Editing a nanobody against a Ferrovibrio response regulator

The surface this nanobody covered was mostly the side of one helix, where exposed leucines and a methionine lay between two aspartates. The target was a response regulator from Ferrovibrio, possibly just one domain of it. All structures and outcomes here were computed, and none was checked by experiment.

Target sequence: MPHTHMMMLAAQQPPKAAVVLVVEDDDLVRLMTVDYLESCGYLVLEADNAAKARAWFERQAIDLMFTDVQMPGDMDGIALAEWARANHPTVPVIVTSGVASELARYAAGLMMAKPYDLDAVHARIQAALGKRILPSG

Starting nanobody: QVQLAETGGGLVQPGGARTLSCAASESSLRILLMGWYRQAPGKPRELVAEIYSNGKIKYGDSLKGRFTISRDNAANTVNLQMNNLAPEDTALYYCNAISYRGSKLYSYWGQGTQVTVSS

Co-folded model of the target and the binder:
Amino acid sequence: MPHTHMMMLAAQQPPKAAVVLVVEDDDLVRLMTVDYLESCGYLVLEADNAAKARAWFERQAIDLMFTDVQMPGDMDGIALAEWARANHPTVPVIVTSGVASELARYAAGLMMAKPYDLDAVHARIQAALGKRILPSG
Amino acid sequence: QVQLAETGGGLVQPGGARTLSCAASESSLRILLMGWYRQAPGKPRELVAEIYSNGKIKYGDSLKGRFTISRDNAANTVNLQMNNLAPEDTALYYCNAISYRGSKLYSYWGQGTQVTVSS
């Protein structure tokens, strides 16, 4: 019966959609990104500033955060990414910007330059989630 | 290609009301935003109201709460309820929709519907 037990007991229940938090102040860019990523099978949470993004971390588990640098409020996206690293170190963060100096300033994490293809965003999220995931067991 | 069909324009008395309606021709299109702009003769086009697929609403600065926008996402239809109309509301009213394909945003405009408030 080995292949019956190899039915991946760790995955006996339906695969849970990865939870992706999209942080973006531009309403259209945010909604486009959210709509696309939902179509890829993610559970997508959205925030238009860092305070709302941090509130999501208090409410539920998050598998990855995808954040823009430029946004209004108490933190920009780099400050938010650094906060997440300090408080939620197992959550990969991808930071995106259209400003090369901002990308250079955030050398410690995953960056995406704007403009980007949404397929590239999906691929980068998959890669970051795969890199983070260790066999549980 | 999206086509937007506006209805509801026409002549109205001061203090009157009108509902404008706009329907997108393609029901399977991923539409992120629908809204209304207006243009009076000799003036630039200005935002009247827009409603996002997540329900967020923005109104133009000059409208003083007299207009209400609503959206039927299943029908890709947006309605603009205009109350207490005045001669300064006389304009050509344009429906607008924003969609995306791939990673690009596309803007679509209707032909416009005239609202004329008699003085």

Residues are numbered sequentially along each chain, not by an antibody convention. The starting design served as the current lead until a variant displaced it.

Trial 1. Changing serine 103 to arginine and leucine 105 to phenylalanine, both in the binder's CDR3, gave a much weaker predicted binder than the current lead. Ser103 had grazed the target's Met32 and Tyr116 to Leu118, while Leu105 had rested against Met32. The variant had no reliable pose, so crowding by the larger side chains was only a guess, and neither edit could be singled out.

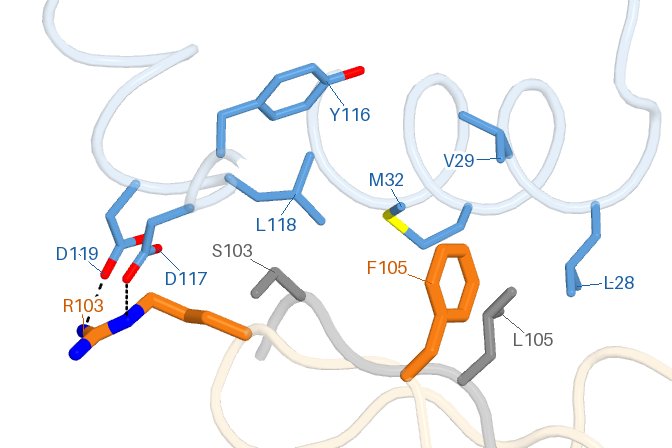
Serine 103 to arginine and leucine 105 to phenylalanine near the target's Met32 and Tyr116 to Leu118, with old side chains gray, new ones orange and target residues blue. Only one of the repeated predictions is pictured each time, with dashes for its possible hydrogen bonds; the description keeps to bonds found in a majority of the models.

Trial 2. Isoleucine 98 to arginine, with serine 103 to lysine, greatly weakened the predicted interaction. Ile98 in CDR3 had lain against the target's Leu28, and the variant could not be placed with confidence. A charged group would be a poor partner for that leucine, though the lysine may have shared the blame.

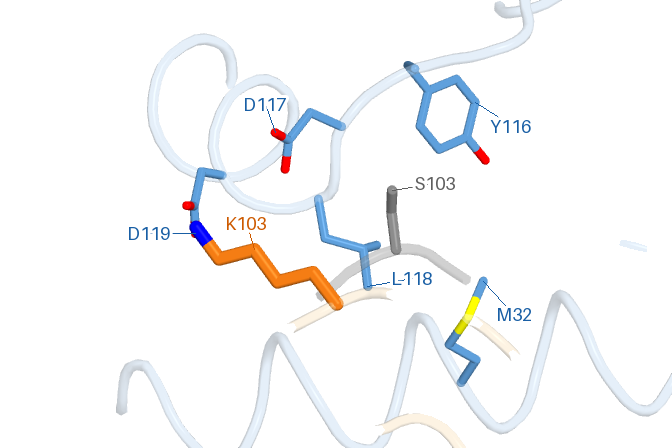
Serine 103 to lysine, overlaid on the earlier design's pose, near the target's Met32, Tyr116, Asp117 and Leu118.

Trial 3. Serine 103 to tyrosine was neutral for predicted binding. Where the serine had only brushed the surface, the ring packed against the target's Met32 and Tyr116, and the binder's Leu105 also reached the target's Leu28. The position evidently had room for bulk, but the added contact brought no clear benefit, and the serine stayed.

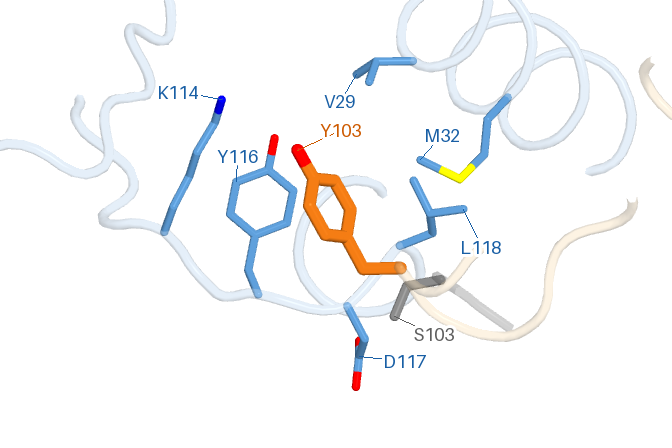
Serine 103 to tyrosine beside the target's Met32, Tyr116 and Leu118.

Trial 4. Arginine 30 to lysine in CDR1, together with isoleucine 98 to valine in CDR3, was a predicted improvement on the current lead. The lysine kept the salt bridge to the target's Asp35 and also packed against it, while the shorter valine still met the target's Leu28. Elsewhere, the binder's Ser103 gained a hydrogen bond to the backbone of the target's Leu118, and its Leu105 picked up Leu28. CDR3 may have settled more snugly, but the credit could not be divided between the edits. Both were carried forward.

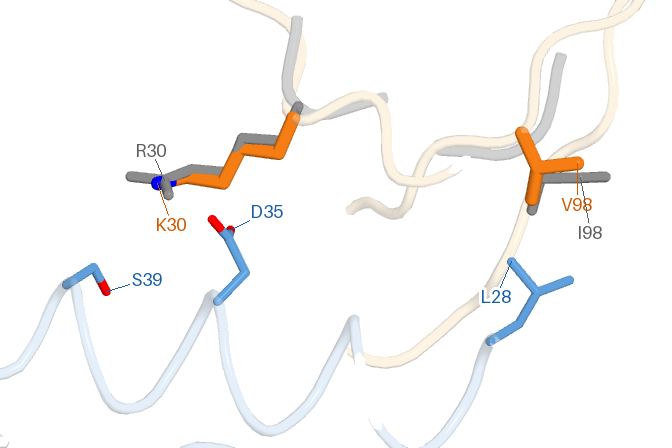
Arginine 30 to lysine and isoleucine 98 to valine, with the target's Leu28, Asp35 and Ser39.

Trial 5. When serine 53 to arginine was introduced in CDR2, the modelled complex was weaker. The serine had lightly touched the target's Leu31, and the arginine instead skimmed the target's Asp35 without forming a salt bridge. The new charge thus found no firm partner, although such faint contacts did little to explain the loss.

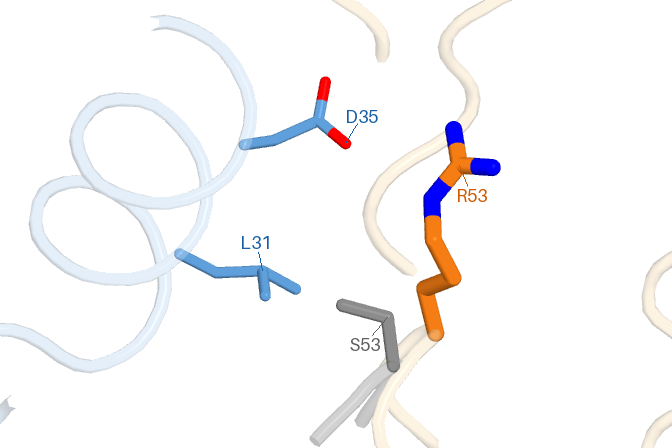
Serine 53 to arginine near the target's Leu31 and Asp35.

Trial 6. The valine 98 to leucine variant was, in the model, a far weaker binder. The valine's packing on the target's Leu28 gave way to a complex with no dependable pose. Isoleucine, the same size as leucine, had been accommodated here, so shape seemed the likelier issue. Valine and isoleucine both branch at the beta carbon, next to the backbone, whereas leucine branches farther out.

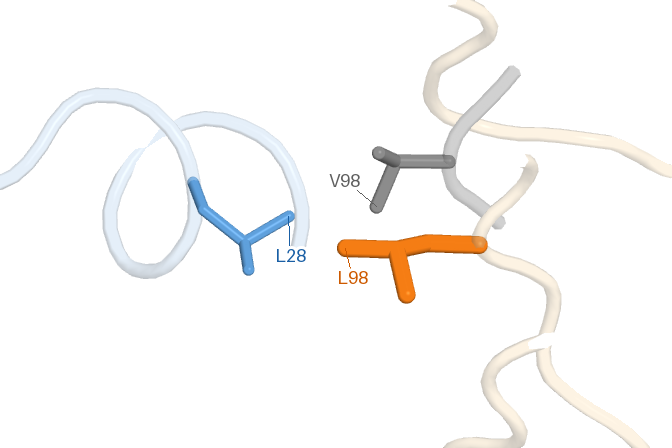
Valine 98 to leucine beside the target's Leu28.

Trial 7. Tyrosine 100 to valine and leucine 105 to serine, both in CDR3, made a much poorer predicted binder. Tyr100 had packed against the target's Met32, Asp35 and Leu118 and hydrogen bonded to Asp35 and the backbone of Tyr36. Valine kept only the packing on Asp35. Ser105 let go of the target's Leu28 and scarcely reached Met32, while the binder's Ser103 traded its bond to Leu118 for contact with Tyr36. Both edits stripped away nonpolar surface, and either could have been costly.

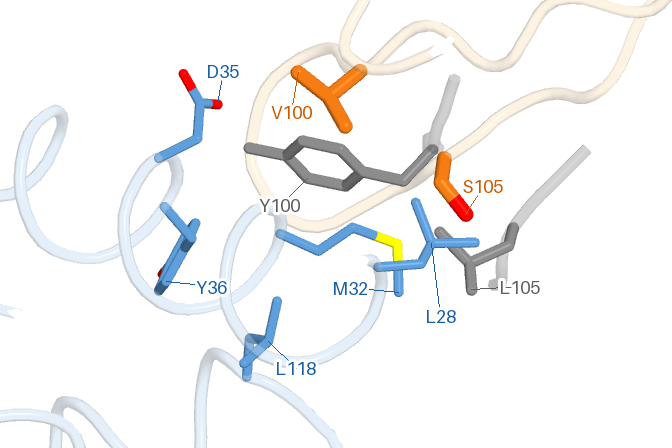
Tyrosine 100 to valine and leucine 105 to serine, with the target's Leu28, Met32, Asp35, Tyr36 and Leu118.

Trial 8. Asparagine 54 to leucine in CDR2 sharply weakened the predicted interaction. In the current lead, the asparagine had both leaned on the target's Leu31 and hydrogen bonded to Glu46, on a target strand. Leucine preserved the packing but could not make the bond. The amide probably suited this boundary between nonpolar and acidic surface because it served both sides.

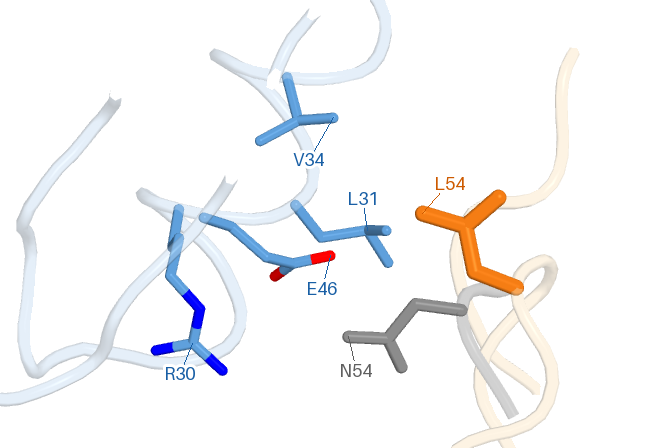
Asparagine 54 to leucine among the target's Arg30, Leu31, Val34 and Glu46.

Trial 9. Leucine 105 to tryptophan hurt predicted binding badly. The leucine had spanned the target's Leu28 and Met32, and with tryptophan no convincing pose emerged. Being hydrophobic was apparently not enough, and the broad, rigid ring may not have fitted where the leucine had.

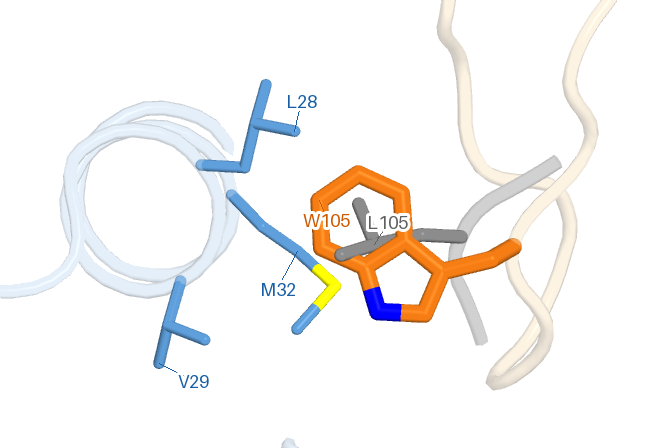
Leucine 105 to tryptophan, overlaid on the earlier design's pose, near the target's Leu28, Val29 and Met32.

Trial 10. Tyrosine 52 to leucine in CDR2, with tyrosine 100 to tryptophan in CDR3, was a large predicted step back from the current lead. Tyr52 had covered the target's Asp27, Leu28 and Leu31, and Tyr100 had combined packing with hydrogen bonds around the target's Asp35. Leucine offers less surface and tryptophan lacks the hydroxyl, but the pose was too uncertain to show which mattered.

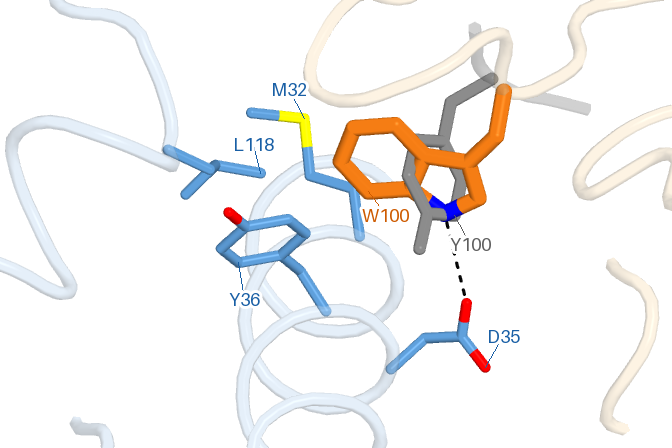
Tyrosine 100 to tryptophan near the target's Met32, Asp35, Tyr36 and Leu118.

Trial 11. With tyrosine 100 to arginine, the computed complex was much weaker. The arginine formed a salt bridge with the target's Asp35 and packed on Asp35 and Tyr36, but gave up the tyrosine's contacts with Met32 and Leu118 and its bond to the Tyr36 backbone. The binder's Ser103 also lost its bond to Leu118. Pairing charges apparently could not replace a ring that covered nonpolar surface while presenting a hydroxyl.

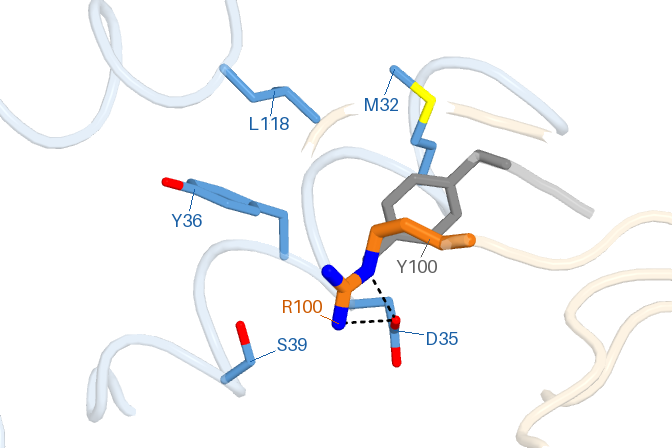
Tyrosine 100 to arginine among the target's Met32, Asp35, Tyr36 and Leu118.

Trial 12. The leucine 105 to serine variant, this time without another edit, was modelled as a far weaker binder. The leucine had bridged the target's Leu28 and Met32, and without it the binder found no trustworthy placement. Serine was presumably too small and polar to cover that patch. This edit alone could therefore have accounted for the loss in trial 7.

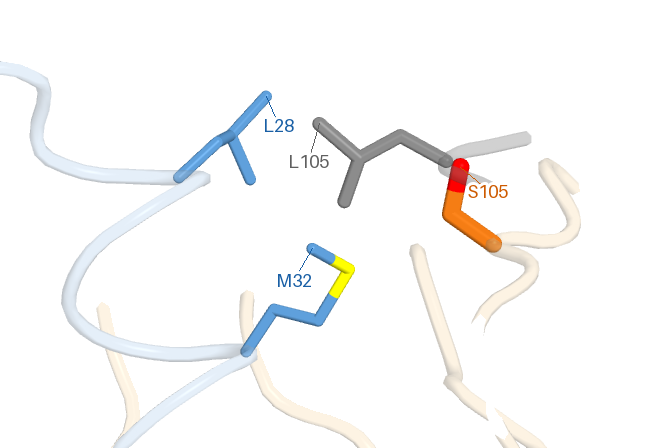
Leucine 105 to serine beside the target's Leu28 and Met32.

Trial 13. Leucine 33 to serine in CDR1 yielded a stronger predicted binder than the current lead. The leucine had packed on the target's Leu28, which the serine hardly reached, so the contacts did not explain the gain. The binder's Tyr52, Val98 and Leu105 already met Leu28, and a smaller neighbour may have eased crowding among them. The edit was carried forward.

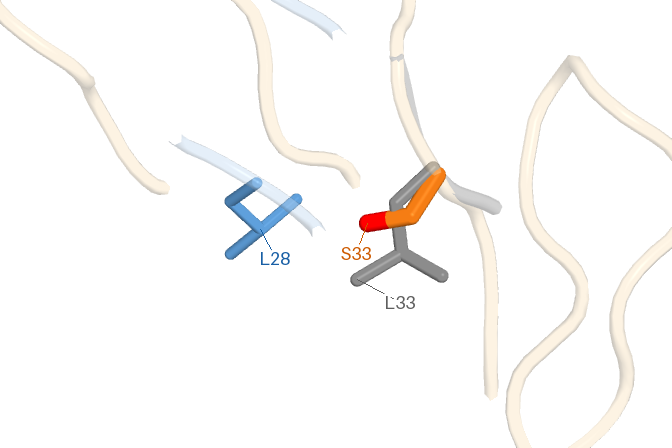
Leucine 33 to serine beside the target's Leu28.

Trial 14. Glycine 102 to glutamine in CDR3 left the predicted interaction about as it was. The glycine had just brushed the target's Leu118, and the glutamine held no consistent contact, suggesting that it faced solvent. The binder's Lys30 regained a salt bridge to the target's Asp35 that the current lead had lost, to no evident advantage. The glycine was retained.

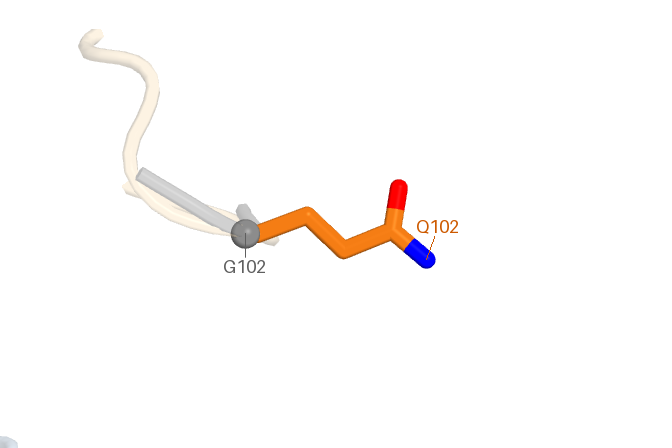
Glycine 102 to glutamine, with no target residue close enough to be drawn.

Trial 15. Serine 53 to proline was very damaging to predicted binding. Either residue made only glancing contact with the target's Leu31, but the binder's adjacent Asn54 lost both its packing on Leu31 and its bond to the target's Glu46. Tyr100 of the binder also lost its bond to the target's Tyr36 backbone, and a restored salt bridge from the binder's Lys30 to Asp35 did not compensate. Proline's constrained backbone probably reshaped CDR2.

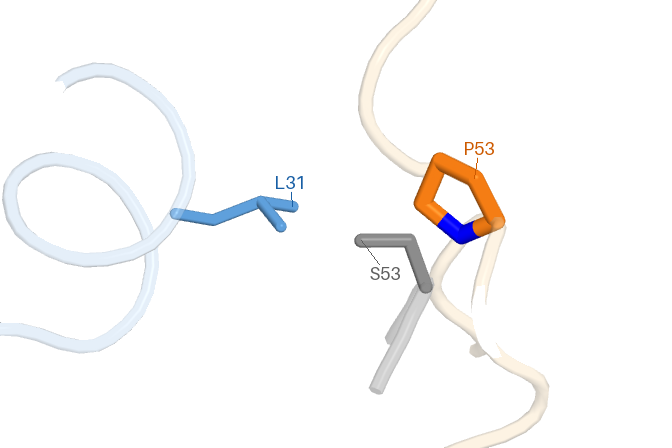
Serine 53 to proline near the target's Leu31.

Trial 16. Leucine 105 to glutamate marked a steep predicted decline from the current lead. Packing against the target's Leu28 and Met32 was replaced by a pose too uncertain to read. A carboxylate would be costly to bury there, and with serine and tryptophan also faring poorly, the site seemed to need both the nonpolar character and the size of leucine.

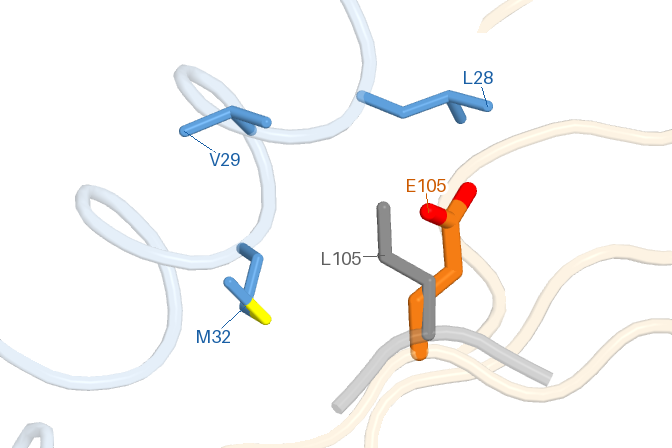
Leucine 105 to glutamate, overlaid on the earlier design's pose, near the target's Leu28, Val29 and Met32.

Trial 17. When lysine 56 to histidine in CDR2 and lysine 104 to methionine in CDR3 were introduced, the predicted complex was weaker. Lys56 had packed on and formed a salt bridge with the target's Asp27, despite lying near the like charge of the target's Arg30. Histidine lost Asp27 and only grazed that arginine. Position 104 barely met the target's Met32 either way, and the binder's Lys30 again paired with the target's Asp35. The lost bridge to Asp27 was the likelier cause, though the edits were not separated.

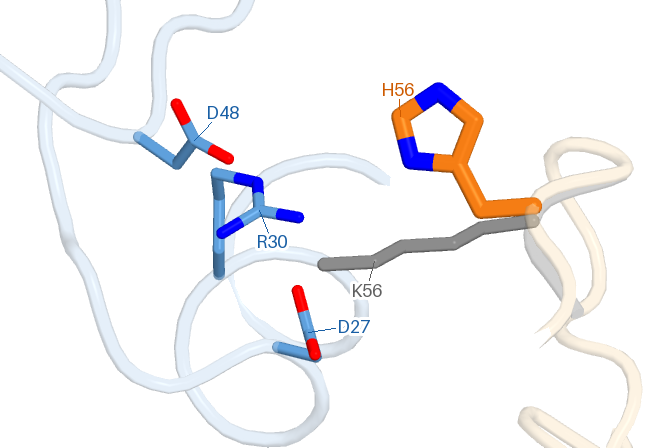
Lysine 56 to histidine near the target's Asp27, Arg30 and Asp48.

The best design overall came from trial 13 and carried arginine 30 to lysine, leucine 33 to serine and isoleucine 98 to valine. It was predicted to bind far better than the start, with moderate confidence in the modelled interface.

Final nanobody: QVQLAETGGGLVQPGGARTLSCAASESSLKILSMGWYRQAPGKPRELVAEIYSNGKIKYGDSLKGRFTISRDNAANTVNLQMNNLAPEDTALYYCNAVSYRGSKLYSYWGQGTQVTVSS

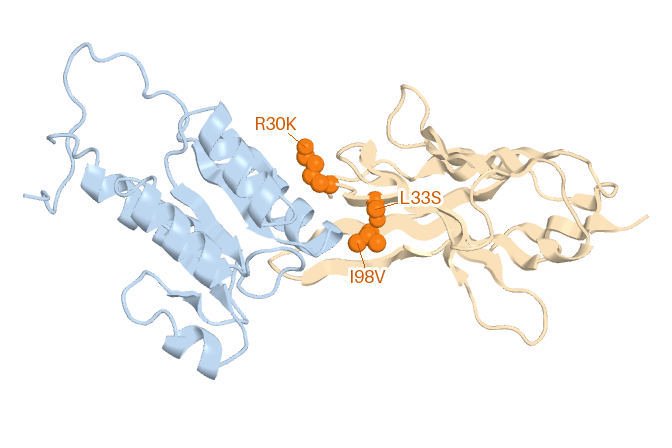
The final complex, with the target pale blue, the binder pale orange and the side chains changed from the start, at positions 30, 33 and 98, as orange spheres.

The predictions favored a close, uncrowded fit over the target's Leu28, Leu31 and Met32. On the binder, that meant leucine at 105, a beta-branched residue at 98 and a small serine at 33, alongside Leu32 and Tyr52, neither of which was tested alone. Tyrosine was favored at 100, where it joined packing to hydrogen bonds with the target's Asp35 and Tyr36, and asparagine at 54, where it reached the target's Glu46. Around the edges, the binder's Lys56 and Lys58 paired with the target's Asp27, and its Lys30 lay against Asp35.

Binder positions 102 and 103 tolerated glutamine and tyrosine, respectively, without gain. The predictions argued against bulky, small polar or charged replacements at 105, leucine at 98 or 54, and proline or arginine at 53. They also disfavored giving up Tyr100 for a salt bridge, since this target seemed to reward fit more than added charge or size.